Side-chain replacements in a minibinder against an acetyltransferase

The starting design was a 65-residue minibinder that lay against an acetyltransferase through its N-terminal loop, helices 1 and 3, and the loop preceding helix 3.

Target sequence: MIPFSKGELVAIDDAIIDEIYYWKYEEKQQAAKKWNGLYINEPKIDKSTFFERTKQGRYIYPNVESTLAIMADGQFIGTVGSYWVDKNTNWLEIGIVIYDTKFWESGIGSEVFKLWVDYLFEQNFVHRLGISTWSGNKRMIKLAKKVGMKEEACIRQARIVEGQLYDAIKMGILRDEWTYLND

Starting design: GSSLFFFMDGNQEAIMSAAFDLIEKAKKGSEKEVKEIRKELEDFVKGSDMYFQSMDIFDNVMAER

Co-folded model of the target and the binder:
């Protein structure tokens, strides 16, 4: 459990997996999917399959959670996550989603993303953290810059979103850069 | 405060979805089929950002079946 101003980050249990499934596949508005770019059509999968897949990627390293639930006001609102890009350089990519639009514009995303970066760099093995996004997701790009990430790749016109061409963007930060920016 | 939203690029999510289809097929397969599907998965994810994640999950699932 990692506290923040309006709630906490917690380990994902079975009840939380059901909440994630609801927001990802059943919630009516799907507001968060707009920011994911919608350039690849994902088929809905059944709940039991989703449950099994979610458990398969639980740990990045022994006893290091790859994903945590964001709890605010006593309820599940979203997740932070990570996955290996390259184990040879101890490089993870990370992300954040807040499904419930009531909590958009509340400062939670910025505060939680900083905590997630700090949590992962506190693990002794992590050398670098990054994100992958698209050039239309200016909110994610601004958040990455706020934690000190630098743009590292721009694959021009590699994504189509609602009939428009956008760039694929990668950004990253090194452990020593995070240490310098923070105590 | 931003309502920033992205866990995984949509391309990475699509790669993982296809990788999971192969993993689930291999889980039901003979030892020969597991070896063949492992090769197919590796060729599919080679050079992508999801290579290590996919191969780790494959090997962990096969070890636990």
């Amino acid at each position: 459990m990692i506290p923040f101003s309006k709630g906490e980050l917690v380990a994902i249990d079975d009840a939380i997996i059901d909440e994630i499934y609801y927001w990802k596949y059943e919630e009516k508005q799907q507001a968060a999917k707009k920011w994911n770019g919608l350039y690849i059509n994902e088929p809905k999968i059944d709940k039991s399959t989703f449950f099994e897949r979610t458990k398969q990627g639980r740990y990045i390293y022994p006893n290091v959670e790859s994903t945590l639930a964001i709890m605010a006001d006593g309820q599940f609102i979203g997740t932070v996550g990570s996955y290996w890009v390259d184990k040879n350089t101890n490089w993870l990519e990370i992300g954040i989603v807040i499904y419930d639009t009531k909590f958009w514009e509340s400062g939670i995303g910025s505060e939680v993303f900083k905590l997630w970066v700090d949590y992962l760099f506190e693990q002794n093995f992590v050398h670098r953290l990054g994100i992958s996004t698209w050039s239309g997701n200016k909110r994610m790009i601004k958040l990455a810059k706020k934690v000190g990430m630098k743009e590292e790749a721009c694959i021009r016109q590699a994504r189509i979103v609602e009939g428009q061409l956008y760039d694929a963007i990668k950004m990253g930060i090194l452990r020593d850069e995070w240490t310098y920016l923070n105590d | 405060g931003s309502s920033l939203f992205f866990f995984m690029d949509g391309n990475q999510e699509a790669i993982m979805s296809a990788a999971f289809d192969l993993i689930e097929k291999a889980k039901k397969g003979s030892e020969k089929e597991v070896k063949e599907i492992r090769k197919e998965l590796e060729d599919f994810v080679k050079g992508s950002d999801m290579y290590f994640q996919s191969m780790d999950i494959f090997d962990n699932v096969m070890a636990e079946r």

The N-terminal loop presented a hydrophobic stretch, L4 to M8, followed by D9, which paired with target R159. On helix 1, D21 and E24 formed salt bridges with target R53, while helix 3 and its preceding loop covered target Y83 to K87. All structures and binding effects described here are computed predictions, not experimental findings.

1. Predicted binding after F6Y/V61E deteriorated sharply. In the loop, F6 had rested against target N36, S132, T133 and M140, and V61 on helix 3 against target Q56. The variant could not be placed reliably, so any cost of the added hydroxyl could not be separated from that of the added charge.

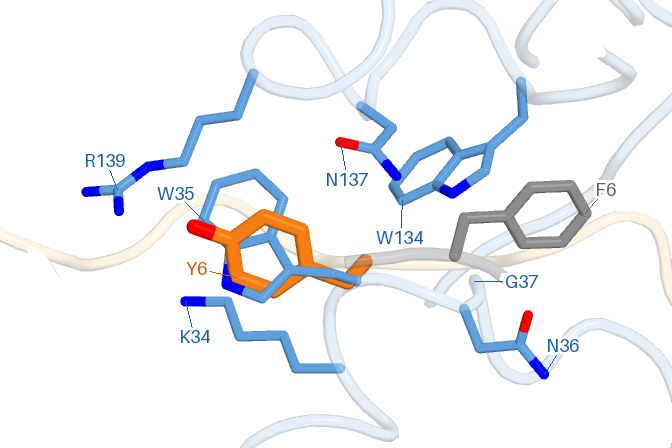
F6Y laid onto the earlier pose near target W35, N36 and N137, with the old side chain gray, the new one orange and target residues blue. Only one of the repeated predictions is pictured each time, with dashes for its possible hydrogen bonds; the discussion ignores those that don't recur across predictions.

2. The E13R/F52Q variant was modelled to bind far more loosely, with no dependable pose. E13 on helix 1 had paired with target K24, though close to the acidic target E42, and F52 on helix 3 had covered target D86 and K87. Charge reversal beside the lysine or loss of the ring may have been responsible.

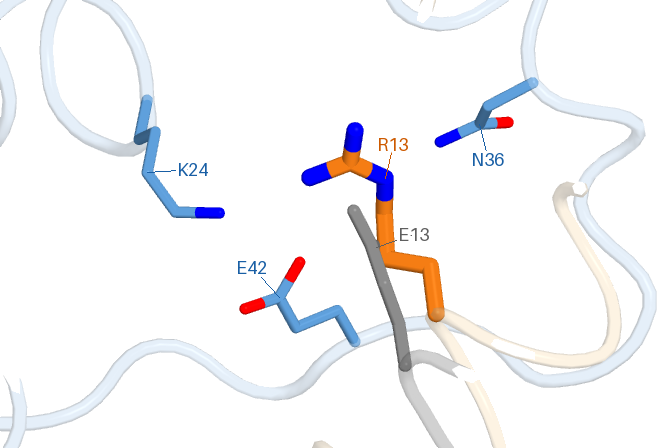
E13R beside target K24, N36 and E42.

3. With S2Y/F20A, engagement was expected to be severely impaired. S2 in the loop had only grazed the target, whereas F20 on helix 1 had leaned on target R53 and Q56. Alanine would remove most of that packing, but no reliable structure was available to confirm this explanation.

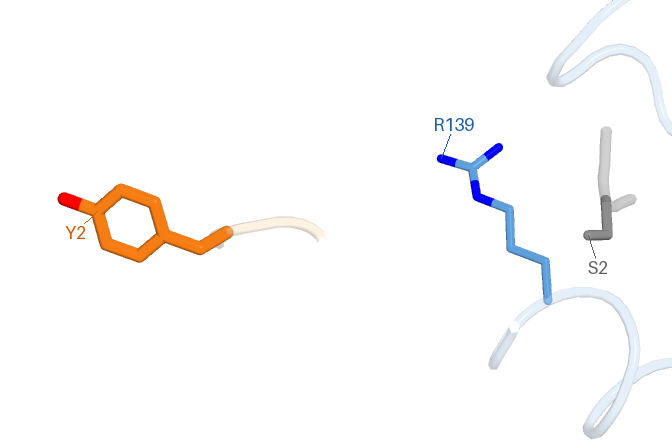
S2Y laid onto the earlier pose near target R139.

4. Computed binding after S3F/N11E/S17L/F52Y improved, and all four replacements were carried forward. On helix 1, N11 had touched target I40, whereas E11 formed a salt bridge with target R159. Y52 kept the ring's packing and added a hydrogen bond to target N88. F3 gave up serine's contacts with target W104 and R139, and position 17 remained peripheral. Binder K27 also gained a salt bridge with target E52. The new polar pairings plausibly helped, although none was tested alone.

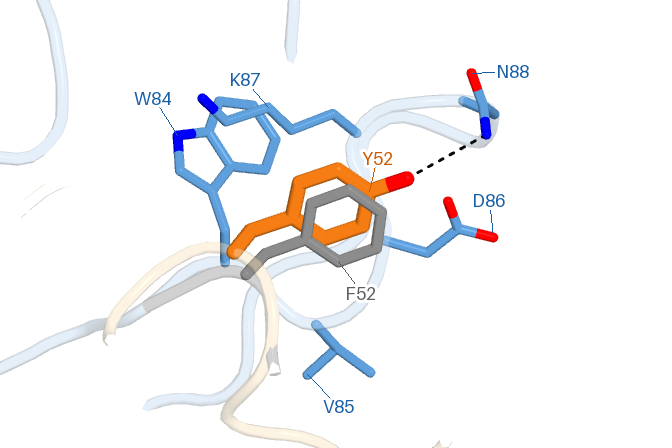
F52Y beside target D86, K87 and N88.

5. The E11L/E13D variant was predicted to bind more loosely than the best design so far. Leucine could not retain the salt bridge with target R159, and the shorter D13 lost glutamate's packing against target I40. A new backbone hydrogen bond between binder D9 and target S132 apparently did not compensate.

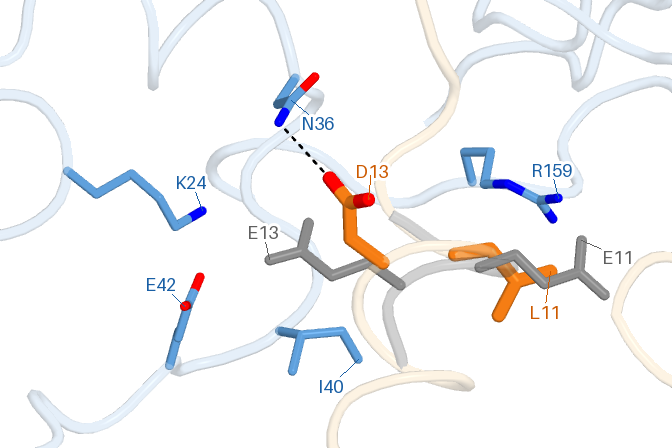
E11L and E13D among target N36, I40, E42 and R159.

6. With F6P/E13M/E24K/Y52L, modelled engagement was greatly impaired, and the binder's position became uncertain. E24K put a positive charge where glutamate had paired with target R53, and Y52L removed the hydroxyl bonded to target N88. Proline may also have constrained the loop, and the individual effects remained unresolved.

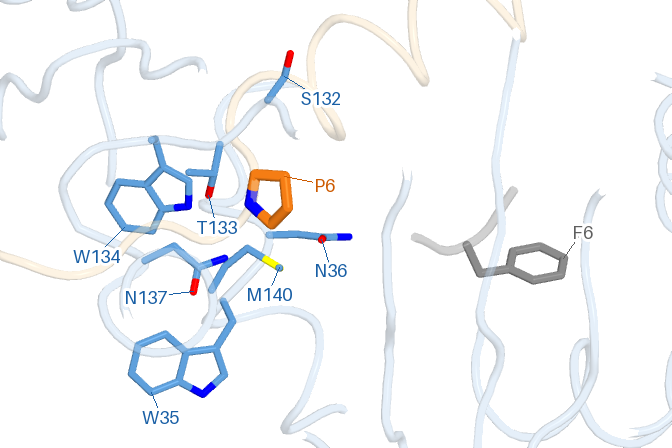
F6P laid onto the earlier pose near target N36, S132 and M140.

7. Predicted binding after S2I/D21L fell steeply, leaving no trustworthy pose. S2 had made a backbone hydrogen bond with target E42, and D21 a salt bridge with target R53. Leucine cannot form that ion pair, which offered one possible explanation.

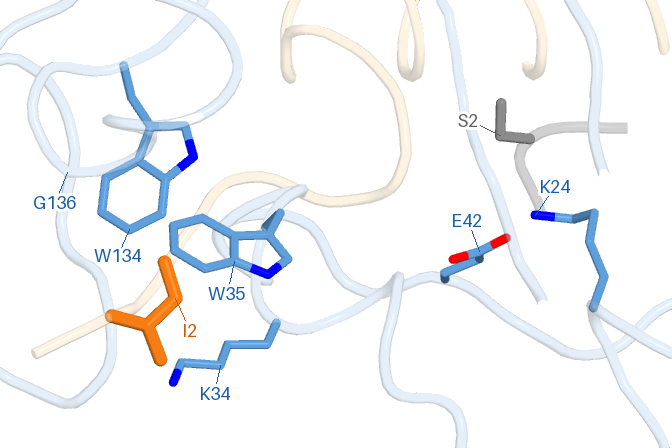
S2I laid onto the earlier pose near target K24, W35 and E42.

8. The D21S/K27E variant was computed to bind much more loosely and could not be positioned with confidence. Both replacements undid charge matches on helix 1: serine removed a partner of target R53, and glutamate replaced the lysine paired with target E52, probably introducing repulsion.

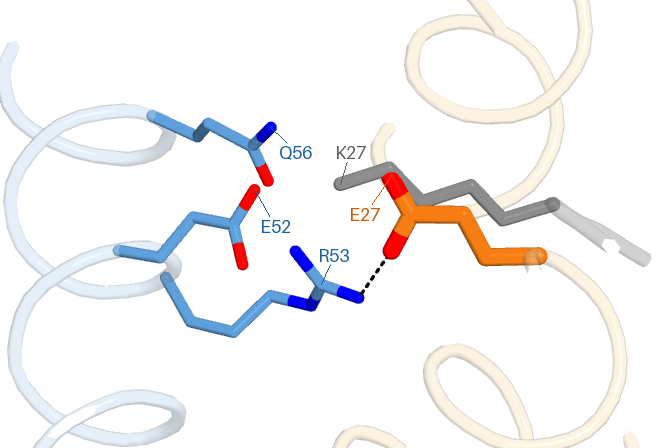
K27E beside target E52, R53 and Q56.

9. With D9E/D56W, engagement was expected to weaken greatly. D9 had contacted target Y39, S132 and R159, and D56 on helix 3 had paired with target K87. The longer acid may have fitted poorly, or bulky, neutral tryptophan may have cost a needed salt bridge. No dependable structure emerged to distinguish these possibilities.

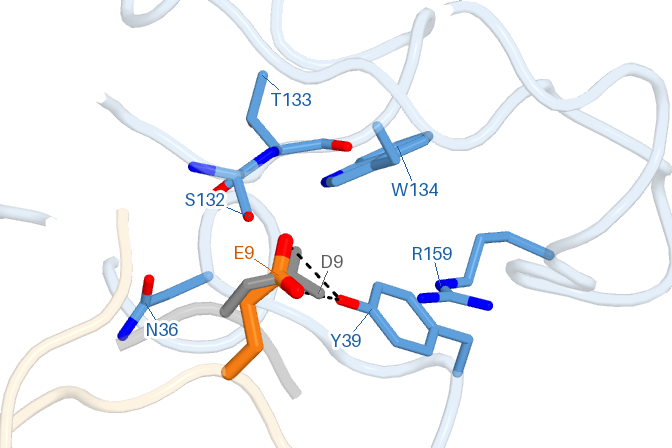
D9E among target Y39, S132 and R159.

10. Predicted binding after F3Y/F5Y remained comparable, and the replacements were not kept. Neither loop phenylalanine was making much contact at this stage. Y3 settled against target W104 and R139, while Y5 only brushed the surface, suggesting that these loosely held positions tolerated a hydroxyl.

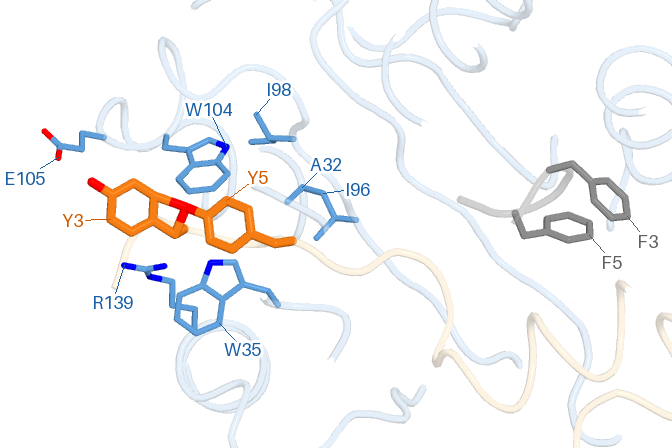
F3Y and F5Y near target W35, W104 and R139, with the old binder laid onto the new pose.

11. The F3W/L4P/F7M/E13P variant was modelled to bind far more loosely. F7 had lain over target G81, Y83 and G95, whereas M7 met target N36, I96 and M140. W3 and P4 found no lasting partners, and binder Y52 lost its hydrogen bond to target N88. P13 still touched target I40. Loss of a flat ring over the glycines, or backbone strain from the prolines, could have contributed.

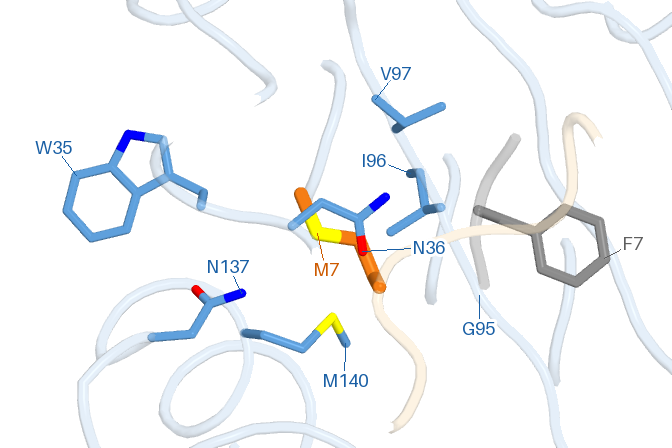
F7M near target N36, I96 and M140, with the old binder laid onto the new pose.

12. With D9Y/D49T, predicted engagement was impaired. Y9 still touched target S132 but lost aspartate's bonds to target Y39 and R159. In the loop before helix 3, T49 lost packing against target V85 and the salt bridge with target K170. The binder shifted, consistent with these acids having served as anchors.

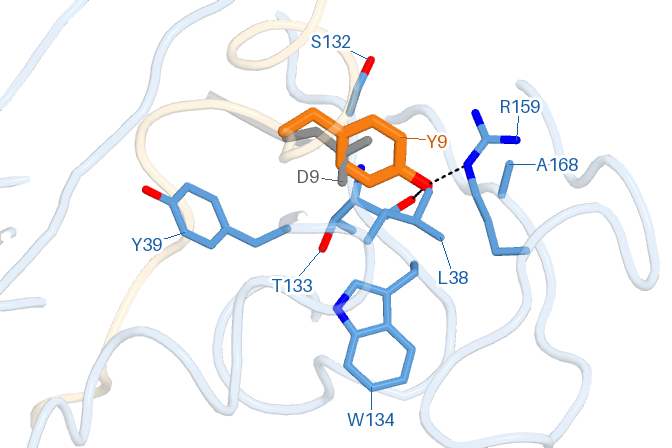
D9Y among target Y39, S132 and R159.

13. Computed binding after G10P/Q53L improved, and both replacements were kept. At the start of helix 1, where proline is generally well tolerated, P10 exchanged glycine's backbone hydrogen bond with target Y39 for packing against target N36 and Y39. L53 on helix 3 met target Y83 as glutamine had, but with a nonpolar surface. The binder also moved, bringing F5 against target I12, I20 and T54, so the gain had no single clear source.

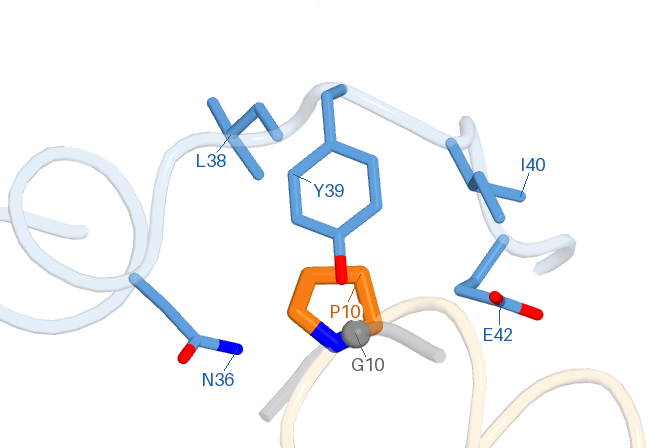
G10P beside target N36, Y39 and I40.

14. The F6D/M50V variant was predicted to bind more tightly and became the best design so far. In the shifted pose, F6 had covered target G81, S82, Y83 and G95. D6 instead formed a salt bridge with target K24 and a hydrogen bond with target Y99, while binder F7 took over packing on target G81 and S82. V50, like methionine, touched target Y83. The loop thus seemed to gain a polar anchor while keeping an aromatic one, though valine may also have contributed.

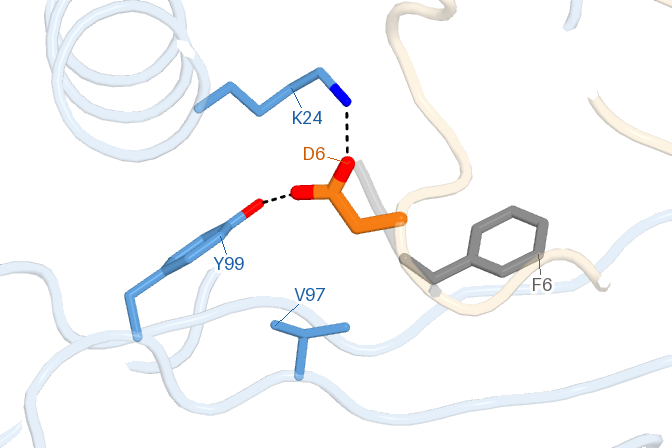
F6D near target K24, V97 and Y99, with the old binder laid onto the new pose.

15. With L17Y/I57Q, modelled engagement was heavily impaired, and no reliable placement was found. L17 on helix 1 had come to rest against target P43, and I57 on helix 3 against target Q56 and G57. Extra bulk at the first site or polarity at the second may have disturbed this packing.

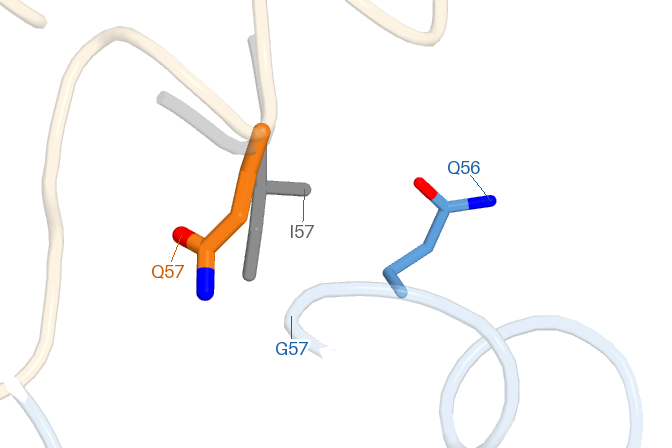
I57Q laid onto the earlier pose near target Q56 and G57.

The best design overall was variant 14, carrying S3F/F6D/G10P/N11E/S17L/M50V/F52Y/Q53L. It was predicted to bind far better than the starting design, through a confidently modelled interface.

Final design: GSFLFDFMDPEQEAIMLAAFDLIEKAKKGSEKEVKEIRKELEDFVKGSDVYYLSMDIFDNVMAER

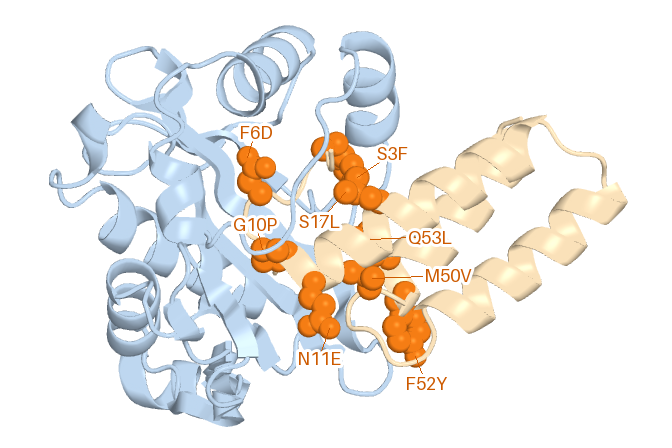
The final complex, with the target pale blue, the binder pale orange and side chains that differ from the start as orange spheres.

For this target, the predictions favored a hydrophobic center surrounded by matched charges. Binder F5, F7, M8, V50 and L53 gathered around target Y83, with the F7 ring also covering target G81 and G95. Acids suited binder positions 6 (target K24), 9 and 11 (target R159), 21 and 24 (target R53), 49 (target K170) and 56 (target K87), while lysine at 27 matched target E52. The favored binder also had proline at 10, tyrosine at 52, phenylalanine at 3 and 20, and aliphatic side chains at 17 and 57. Although replacements were always tested in combination, the predictions argued against neutralizing or reversing the paired charges, removing the rings at 7, 20 or 52, and placing proline at 4, 6 or 13.